How do you hold on to a small protein surface where oily patches and acidic side chains sit almost on top of each other? Grease alone leaves the charges without partners, and charge alone leaves the oily patches uncovered. That was the problem at this site, on a carrier domain-containing protein from Gammaproteobacteria. Everything that follows, the structures as well as the outcomes, was computed; nothing was measured in an assay.

The target chain, which may be one domain of a longer protein: MGLDAVEFIISIEKHYSITLPDEDLEGLAVVGNFVVYVANACEMQNGNEIEFEEVYETVKCFLYRDFNIPANEINLKSHFVNDLGMG

The binder we began with, a 94-residue minibinder: DSDDIERLLFEIMRLARPIFRRNPRLFRKFVRKRRRQARREPRSDELEDLYIELEILLEAIEEHKEEDGDDDDELEELAELIRRMLELIERELQ

Computed backbone of the complex, before any changes:
């Protein structure tokens, strides 16, 4: 189910106007790590300081909107593939 | 063959990412079509779900080429890879 990951990554990139290089994503299969990475990318690429909690809420919103994953099933230790079914 | 499916899926994903990044109208079309399909029910069979997602992507690509006149070589390569994958999945589901 690789297309879910492609769609999700592109959606995040477009939302924040950032680039998430493929090589950096290999180690970011856990929600909390991804959220931290995205927040850092926003600051490093655009000078935009965005709170961790705002990025986390956006991630949960997109997971519900695009993949029907309820927010109450998501926590910072959730694995995108193993826990949330995103291949 | 499971290895052939994994290998071809990897190539489809590799090619799709940069194509979506440079073609926001195509990406939006794909996302809109996929959202309509996803509202019907949760995923149940991995290969059947993949087949449906690839059909949606192929349809979006064909419409994008017709509507925007895009003859990008990588876009055509992606379409061809998807067609090959659909044939492979059909054989596995038979």
């Amino acid at each position: 189910m690789g297309l879910d990951a492609v769609e999700f990554i592109i959606s995040i990139e477009k939302h924040y106007s950032i680039t998430l290089p493929d090589e950096d994503l290999e180690g970011l299969a856990v929600v909390g790590n991804f959220v931290v990475y995205v927040a850092n990318a926003c600051e490093m690429q655009n000078g935009n300081e965005i709170e961790f909690e705002e990025v986390y809420e956006t991630v949960k919103c997109f997971l519900y909107r695009d993949f029907n994953i309820p927010a109450n099933e998501i926590n910072l230790k959730s694995h995108f593939v193993n826990d949330l079914g995103m291949g | 063959d499971s290895d052939d499916i994994e290998r071809l899926l990897f190539e489809i994903m590799r090619l799709a990412r940069p194509i979506f990044r440079r073609n926001p109208r195509l990406f939006r079309k794909f996302v809109r079509k996929r959202r309509r399909q996803a509202r019907r029910e949760p995923r149940s069979d991995e290969l059947e779900d993949l087949y449906i997602e690839l059909e949606i992507l192929l349809e979006a690509i064909e419409e994008h080429k017709e509507e925007d006149g895009d003859d990008d070589d990588e876009l055509e390569e992606l379409a061809e890879l998807i067609r090959r994958m659909l044939e492979l999945i059909e054989r596995e589901l038979q």

On the target, the site joined the first stretch of chain, Met1 to Leu3, to a helix carrying Asp4, Val6, Glu7, Ile10, Glu13 and Lys14. Asp22 lay at one edge and Asp66 at another. In the starting model, the binder's helix 1 set Phe20 against Val6 and Ile10, while its Arg17 and Arg21 paired with target acids. Helix 2 brought Phe27, Arg34 and Arg35, and helix 3 reached Met1. That design was the first current lead.

## Trial 1: position 31

The edit was Val31 to Arg, on binder helix 2. The prediction put it level with the current lead, which stayed in place. Val31 had rested against the target's Glu7. Arg31 still did, but it also came near the target's Arg65, another positive charge. That closeness may have offset any benefit from a positive group beside Glu7. Small new contacts, Phe30 with Glu7 and Leu57 with Leu3, did not shift the outcome.

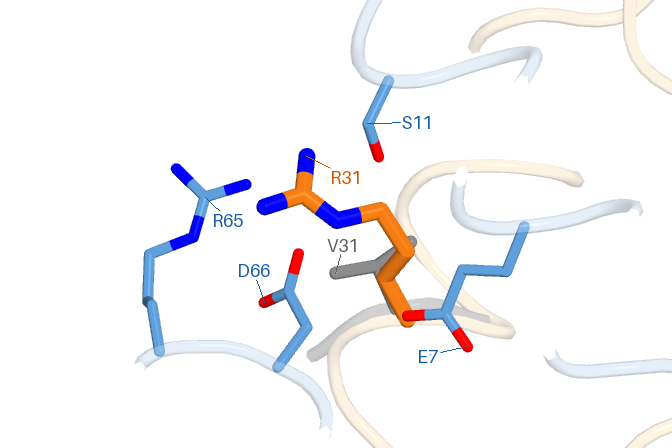
Val31 to Arg, with the old side chain in gray, the new one in orange, and target residues Glu7, Ser11, Arg65 and Asp66 in blue. Only one of the repeated predictions is pictured each time, with dashes for its possible hydrogen bonds; the text counts only contacts that most of the models share.

## Trial 2: position 30

Next came Phe30 to Gln, one position earlier on helix 2. It was a large predicted loss, and the current lead was kept. Phe30 had made only marginal contact with the target's Glu7, and with Gln30 the model no longer placed the complex with confidence. The edit swapped an aromatic ring for a polar amide, but so slight a contact does not explain so large a drop.

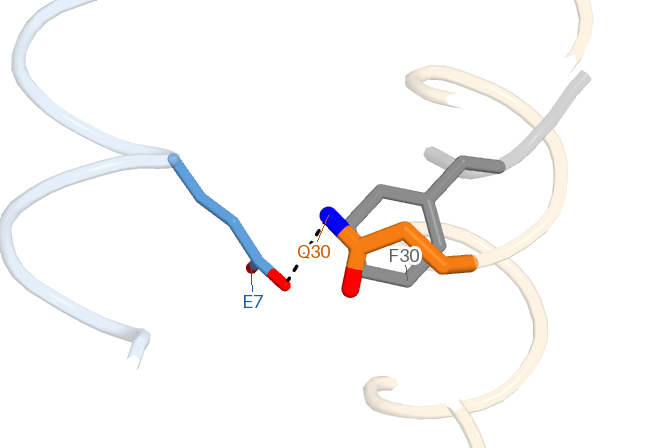
Phe30 to Gln, shown beside Glu7 of the target.

## Trial 3: position 21

Here the edit was Arg21 to Lys, on helix 1. It came out far behind in the prediction, so the current lead did not change. Arg21 had been busy: it rested on Ile10, formed salt bridges with Glu13 and Asp22, and hydrogen-bonded through its side chain to the backbone of Leu20, all on the target. Lys21 kept the positive charge, yet the modelled interface became uncertain. A likely reason is that lysine's single amine cannot serve as many partners at once as arginine's larger charged group.

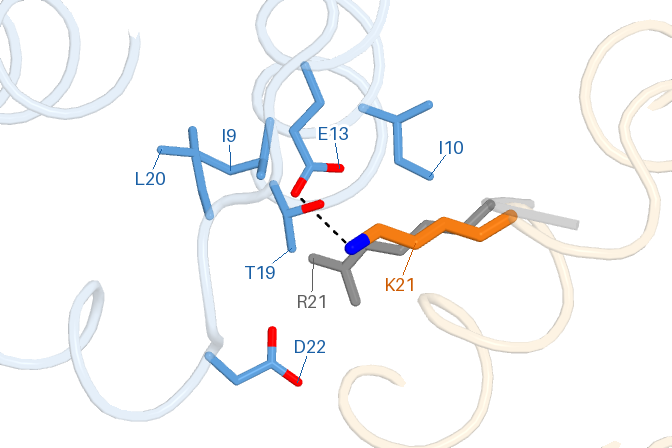
Arg21 to Lys, with target residues Ile9, Ile10, Glu13, Thr19, Leu20 and Asp22.

## Trial 4: positions 20, 35, 43 and 46

Four edits arrived together: Phe20 to Trp, Arg35 to Met, Arg43 to Tyr and Glu46 to Lys. The set was a large predicted loss, and the current lead stood. Before the change, Phe20 covered the target's Val6 and Ile10. Arg35 paired with Asp66 while sitting close to Arg65, Arg43 paired with Asp4 and touched Met1, and Glu46 also touched Met1. No reliable arrangement replaced these. Losing two positive partners for target acids may have hurt, but the set cannot tell us which edit did the damage.

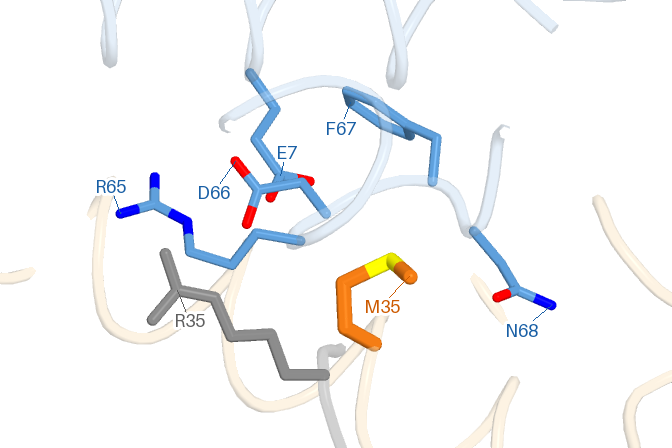
Arg35 to Met, laid onto the earlier design's pose, with target residues Glu7, Arg65, Asp66, Phe67 and Asn68.

## Trial 5: positions 34, 35, 43 and 89

Another group: Arg34 to His, Arg35 to Lys, Arg43 to Pro and Ile89 to Val. This one came out plainly behind in the prediction, and the current lead carried on. Arg34 had paired with the target's Glu7, Arg35 with Asp66 and Arg43 with Asp4, whereas Ile89, on helix 4, had no steady contact. The new interface was not modelled confidently. Weaker positive charge opposite the acids is a plausible cause, though no single edit can be blamed.

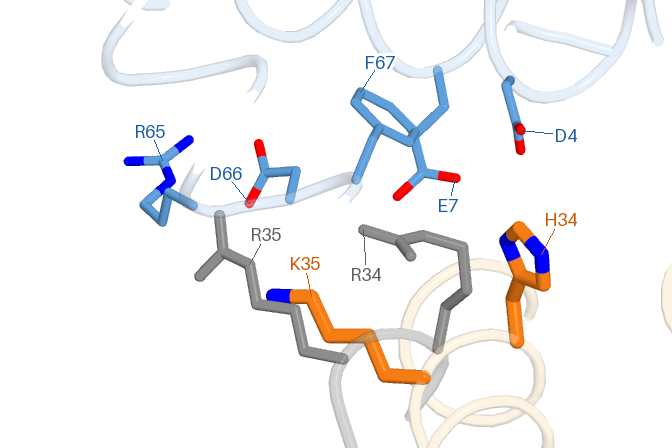
Arg34 to His and Arg35 to Lys, with target residues Asp4, Glu7, Arg65, Asp66 and Phe67.

## Trial 6: position 17

A single edit followed on helix 1, Arg17 to Asp. The prediction showed a large loss, leaving the current lead untouched. Arg17 had lain against the target's Val6 and Asp22 and formed a salt bridge with Asp22. Asp17 reversed the charge, and confidence in the interface went with it. The simplest inference is that an attraction had become a repulsion between two acids.

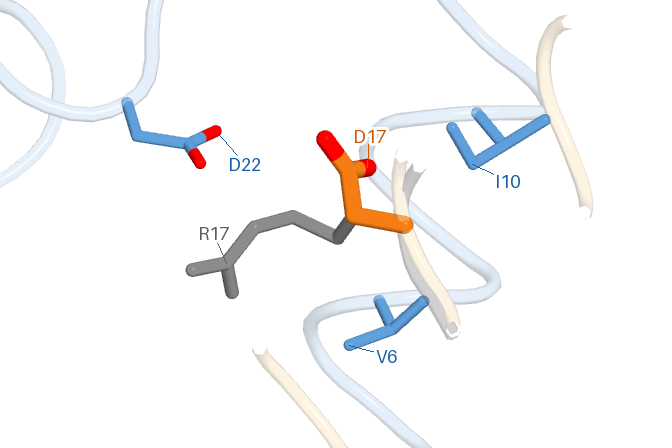
Arg17 to Asp, laid onto the earlier design's pose, with target residues Val6, Ile10 and Asp22.

## Trial 7: position 12

The edit was Ile12 to Val, also on helix 1. It gave a plain predicted gain and became the current lead. Ile12 had made no steady contact, and Val12 only grazed the target's Leu3. The larger differences were elsewhere: Arg35 added a salt bridge with Glu7, touched Asp66, and was no longer crowded by Arg65, while Arg21 lost its contact with Ile10. Better-placed charge at Arg35 fits the gain, but the contacts do not show how trimming residue 12 would bring it about.

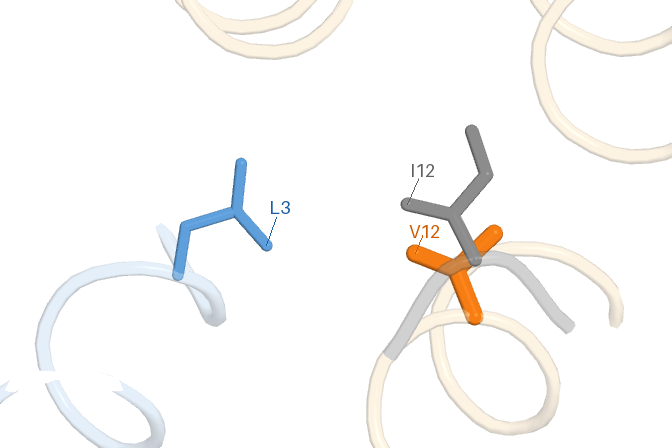
Ile12 to Val, shown with Leu3 of the target.

## Trial 8: position 34

On this new lead, Arg34 to His was tried alone. It was a large predicted loss, so the Val12 design remained the current lead. Arg34 now bridged two target acids, Asp4 and Glu7, and rested on Leu3. With His34, the model lost a dependable interface. Histidine is shorter and mostly uncharged at neutral pH, so it was probably a poor substitute between two acids.

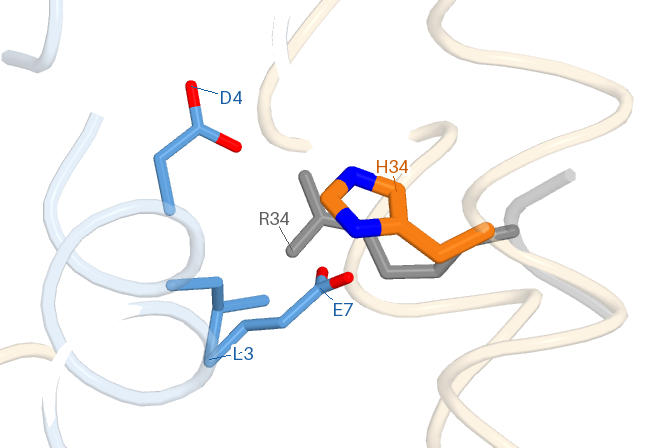
Arg34 to His, with target residues Leu3, Asp4 and Glu7.

## Trial 9: position 24

Pro24 to Asp came next, on helix 2. It came out plainly ahead in the prediction and was carried forward as the current lead. Pro24 had only brushed the target's Lys14; Asp24 formed a salt bridge with it. Arg17 also gained contact with Ile10, and the backbone of Phe20 hydrogen-bonded to Lys14. The likely reason is simple: a lone basic residue on the target had found an acidic partner.

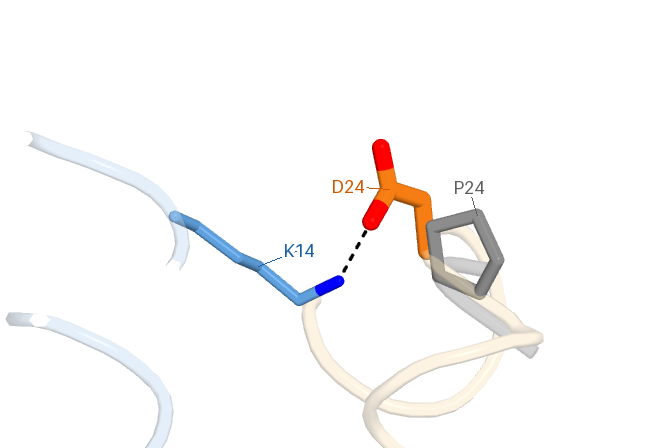
Pro24 to Asp, shown with Lys14 of the target.

## Trial 10: positions 2, 13, 53 and 56

The edits were Ser2 to Tyr, Met13 to Lys, Glu53 to Asp and Ile56 to Val. Together they brought a plain predicted gain, and the combined design took over as the current lead. Tyr2 now covered the target's Met1, where Ser2 had touched nothing steadily. Met13 had sat on Gly2 and Val6; Lys13 kept Val6 and hydrogen-bonded to the backbone of Gly2. Asp53 did the same with the backbone of Leu3, though it stayed near Asp4, a like charge. Residue 56 had no steady contact before or after. Glu46 and Leu50 also gained contacts at Met1. A fuller grip on the start of the target chain may explain the gain, but its source among the four edits is unknown.

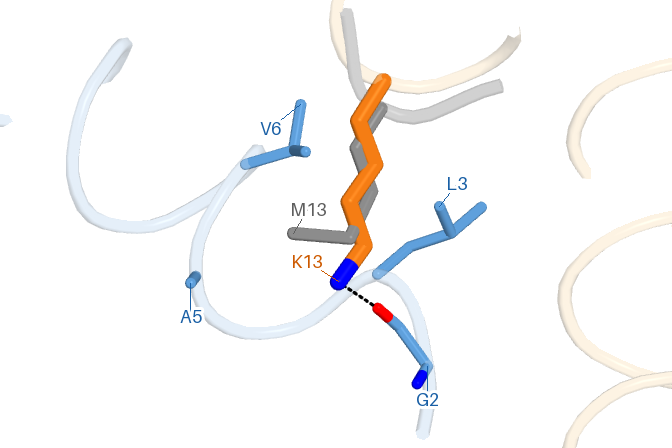
Met13 to Lys, with target residues Gly2, Leu3, Ala5 and Val6.

## Trial 11: position 34

Arg34 was edited again, this time to Gln. The outcome was a large predicted loss, and the current lead held. Arg34 had formed salt bridges with the target's Asp4 and Glu7. Gln34 still lay against Glu7 but paired with neither acid, and neighboring Arg35 lost its own salt bridge with Glu7. Arg17, Arg21 and Phe30 shifted their contacts without rescuing the prediction. Here the interface could still be modelled, and it suggests that touching Glu7 without a positive charge was not enough.

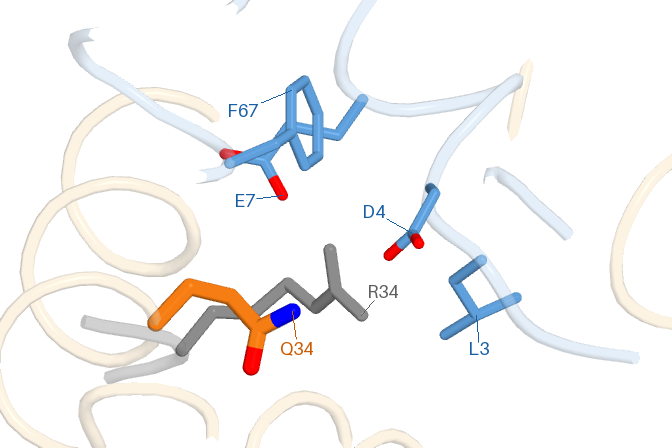
Arg34 to Gln, with target residues Leu3, Asp4, Glu7 and Phe67.

## Trial 12: position 80

Glu80 to Arg was an edit on helix 4. The prediction barely moved, and the current lead stayed. Neither Glu80 nor Arg80 had any steady contact with the target. Even a full charge reversal appeared to matter little there, presumably because it happened away from the interface.

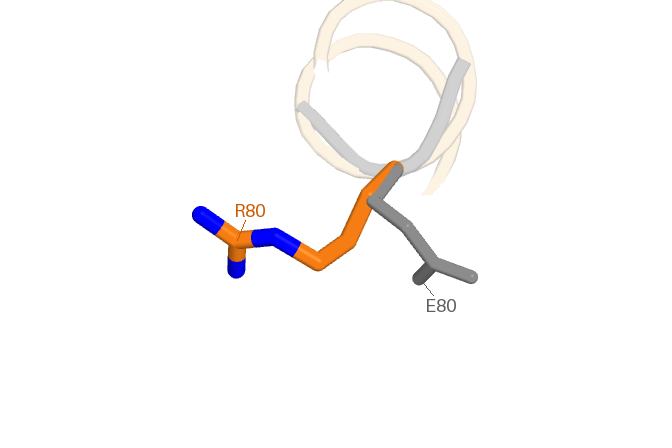
Glu80 to Arg, with no target residue close enough to be drawn.

## Trial 13: positions 17, 21, 27 and 34

Four contact residues changed at once: Arg17 to Ile, Arg21 to His, Phe27 to Asn and Arg34 to Lys. The group fell far behind in the prediction, and the current lead was retained. The three arginines had paired with target acids: Arg17 with Asp22, Arg21 with Glu13 and Asp22, Arg34 with Asp4 and Glu7. Phe27 had covered Glu7, Ile10, Ser11 and Lys14. No trustworthy interface took their place. Less positive charge and a lost aromatic ring could both have contributed; the trial does not separate them.

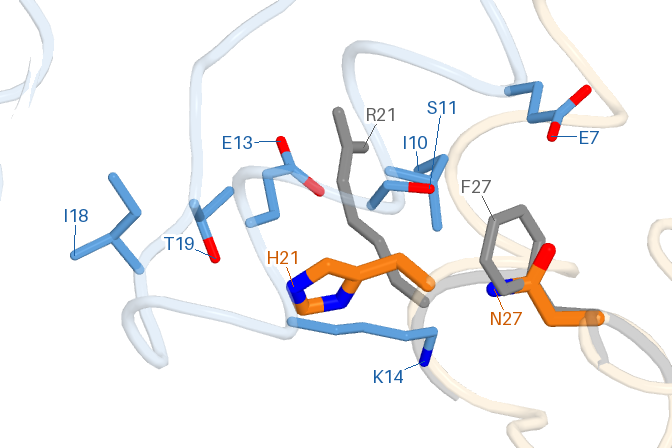
Arg21 to His and Phe27 to Asn, laid onto the earlier design's pose, with target residues Glu7, Ile10, Ser11, Glu13, Lys14, Ile18 and Thr19.

## Trial 14: position 24

Asp24 to Tyr revisited the start of helix 2. It was a plain predicted loss, so Asp24 stayed in the current lead. Tyr24 still rested on the target's Lys14, but the salt bridge was gone. So were the hydrogen bond from Phe20's backbone to Lys14, Tyr2's contact with Met1 and Arg21's contact with Glu13. The missing negative charge opposite Lys14 is the likeliest reason.

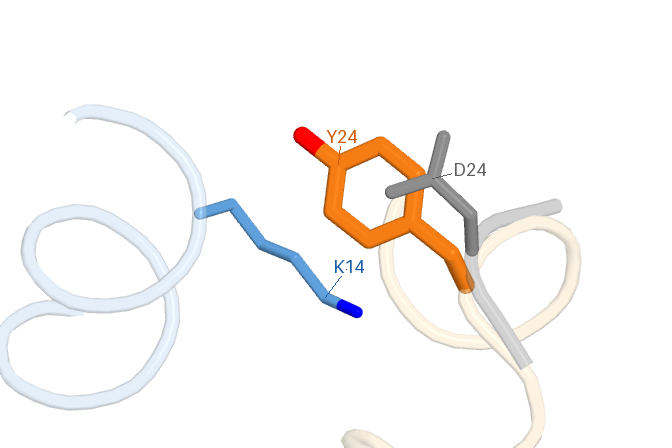
Asp24 to Tyr, shown with Lys14 of the target.

## Trial 15: positions 9, 14, 20 and 50

This set was Leu9 to Trp, Arg14 to Gln, Phe20 to Ala and Leu50 to Val. It produced a large predicted loss, and the current lead survived. Leu9 and Leu50 had both rested on the target's Met1, Arg14 had only skimmed Asp22, and Phe20 had covered Val6 and Ile10. The model found no convincing replacement interface. Shrinking Phe20 to alanine removed much of its oily surface, which may have mattered, but the other three edits cloud the reading.

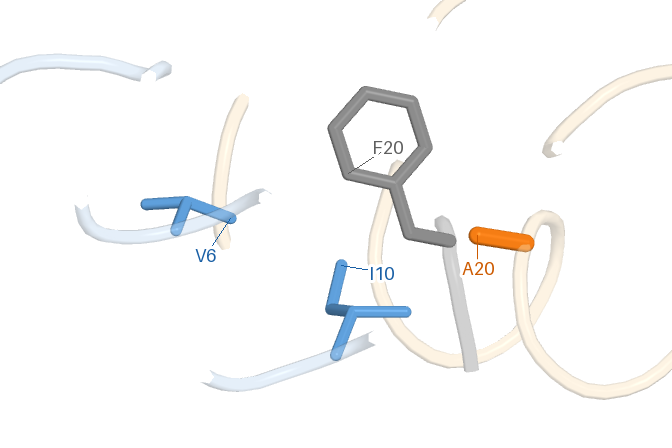
Phe20 to Ala, with target residues Val6 and Ile10.

## Trial 16: position 14

Arg14 to Lys changed one basic residue on helix 1 for another. It matched the current lead in the prediction and did not replace it. Both side chains came only marginally near the target's Asp22, and both were positive, which fits the unchanged outcome. Glu46 did lose its hydrogen bond to the backbone of Met1, with no visible cost overall.

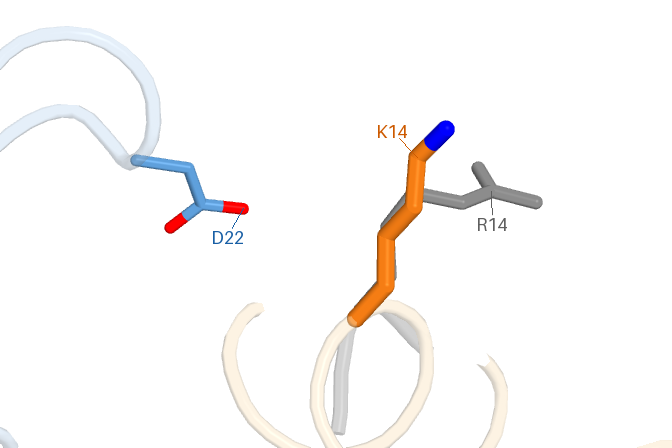
Arg14 to Lys, shown with Asp22 of the target.

## Trial 17: position 20

The edit was Phe20 to Glu, alone, at the center of helix 1's contact. It came out far behind in the prediction, and the current lead was unchanged. Phe20's ring had covered the target's Val6 and Ile10, while its backbone hydrogen-bonded to Lys14. With Glu20, the interface was no longer modelled confidently. A charged side chain was probably a poor match for those two oily residues.

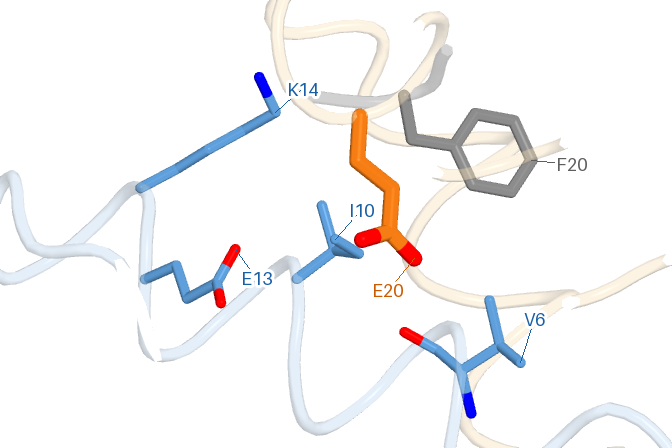
Phe20 to Glu, laid onto the earlier design's pose, with target residues Val6, Ile10, Glu13 and Lys14.

## Where the design ended up

The best design overall was the one from trial 10, carrying Tyr2, Val12, Lys13, Asp24, Asp53 and Val56. It was predicted to be far better than the starting design, with a confidently modelled interface.

The best binder: DYDDIERLLFEVKRLARPIFRRNDRLFRKFVRKRRRQARREPRSDELEDLYIDLEVLLEAIEEHKEEDGDDDDELEELAELIRRMLELIERELQ

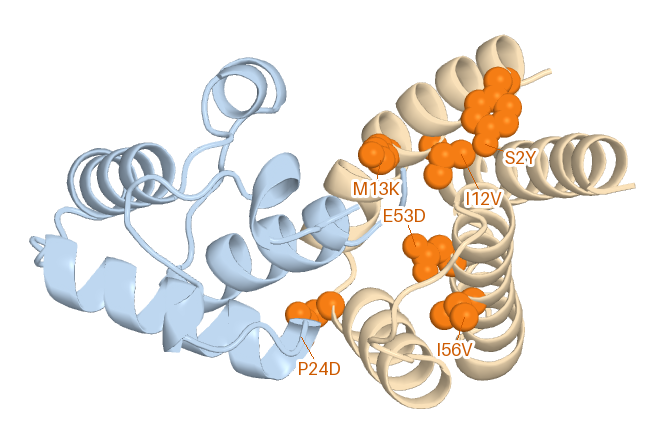
The whole final complex, with the target in pale blue, the binder in pale orange, and the side chains that differ from the start as orange spheres.

## What this target wants from a binder

The predictions favored arginine opposite the target's acids. Arg21 served Glu13 and Asp22, and even lysine was a large predicted loss there. Arg34 served Asp4 and Glu7, where histidine and glutamine each failed alone; lysine was tried only within a group. Arg17 faced Asp22, and reversing its charge was costly. Arg35 looked useful beside Glu7 and Asp66, but its edits never came alone.

Between those charges, the predictions favored an aromatic at position 20 over Val6 and Ile10. Glutamate failed there alone; tryptophan and alanine failed only in company, so their own effects remain open. Phe27 probably plays a similar part, on grouped evidence. Phe30 also seemed worth keeping, for reasons the contacts do not reveal.

Lys14 called for the opposite charge: aspartate at 24 came out ahead of both proline and tyrosine. Around Met1 to Leu3, the set of Tyr2, Lys13, Asp53 and Val56 was favored as a whole, with no one member proven. Valine at 12 helped in the prediction by an unclear route.

Positions 31, 14 and 80 tolerated the single edits tried. What the predictions warned against was putting acids where the binder needs Arg17 or Phe20, and giving up arginine at 21 or 34 for something merely similar in size or polarity.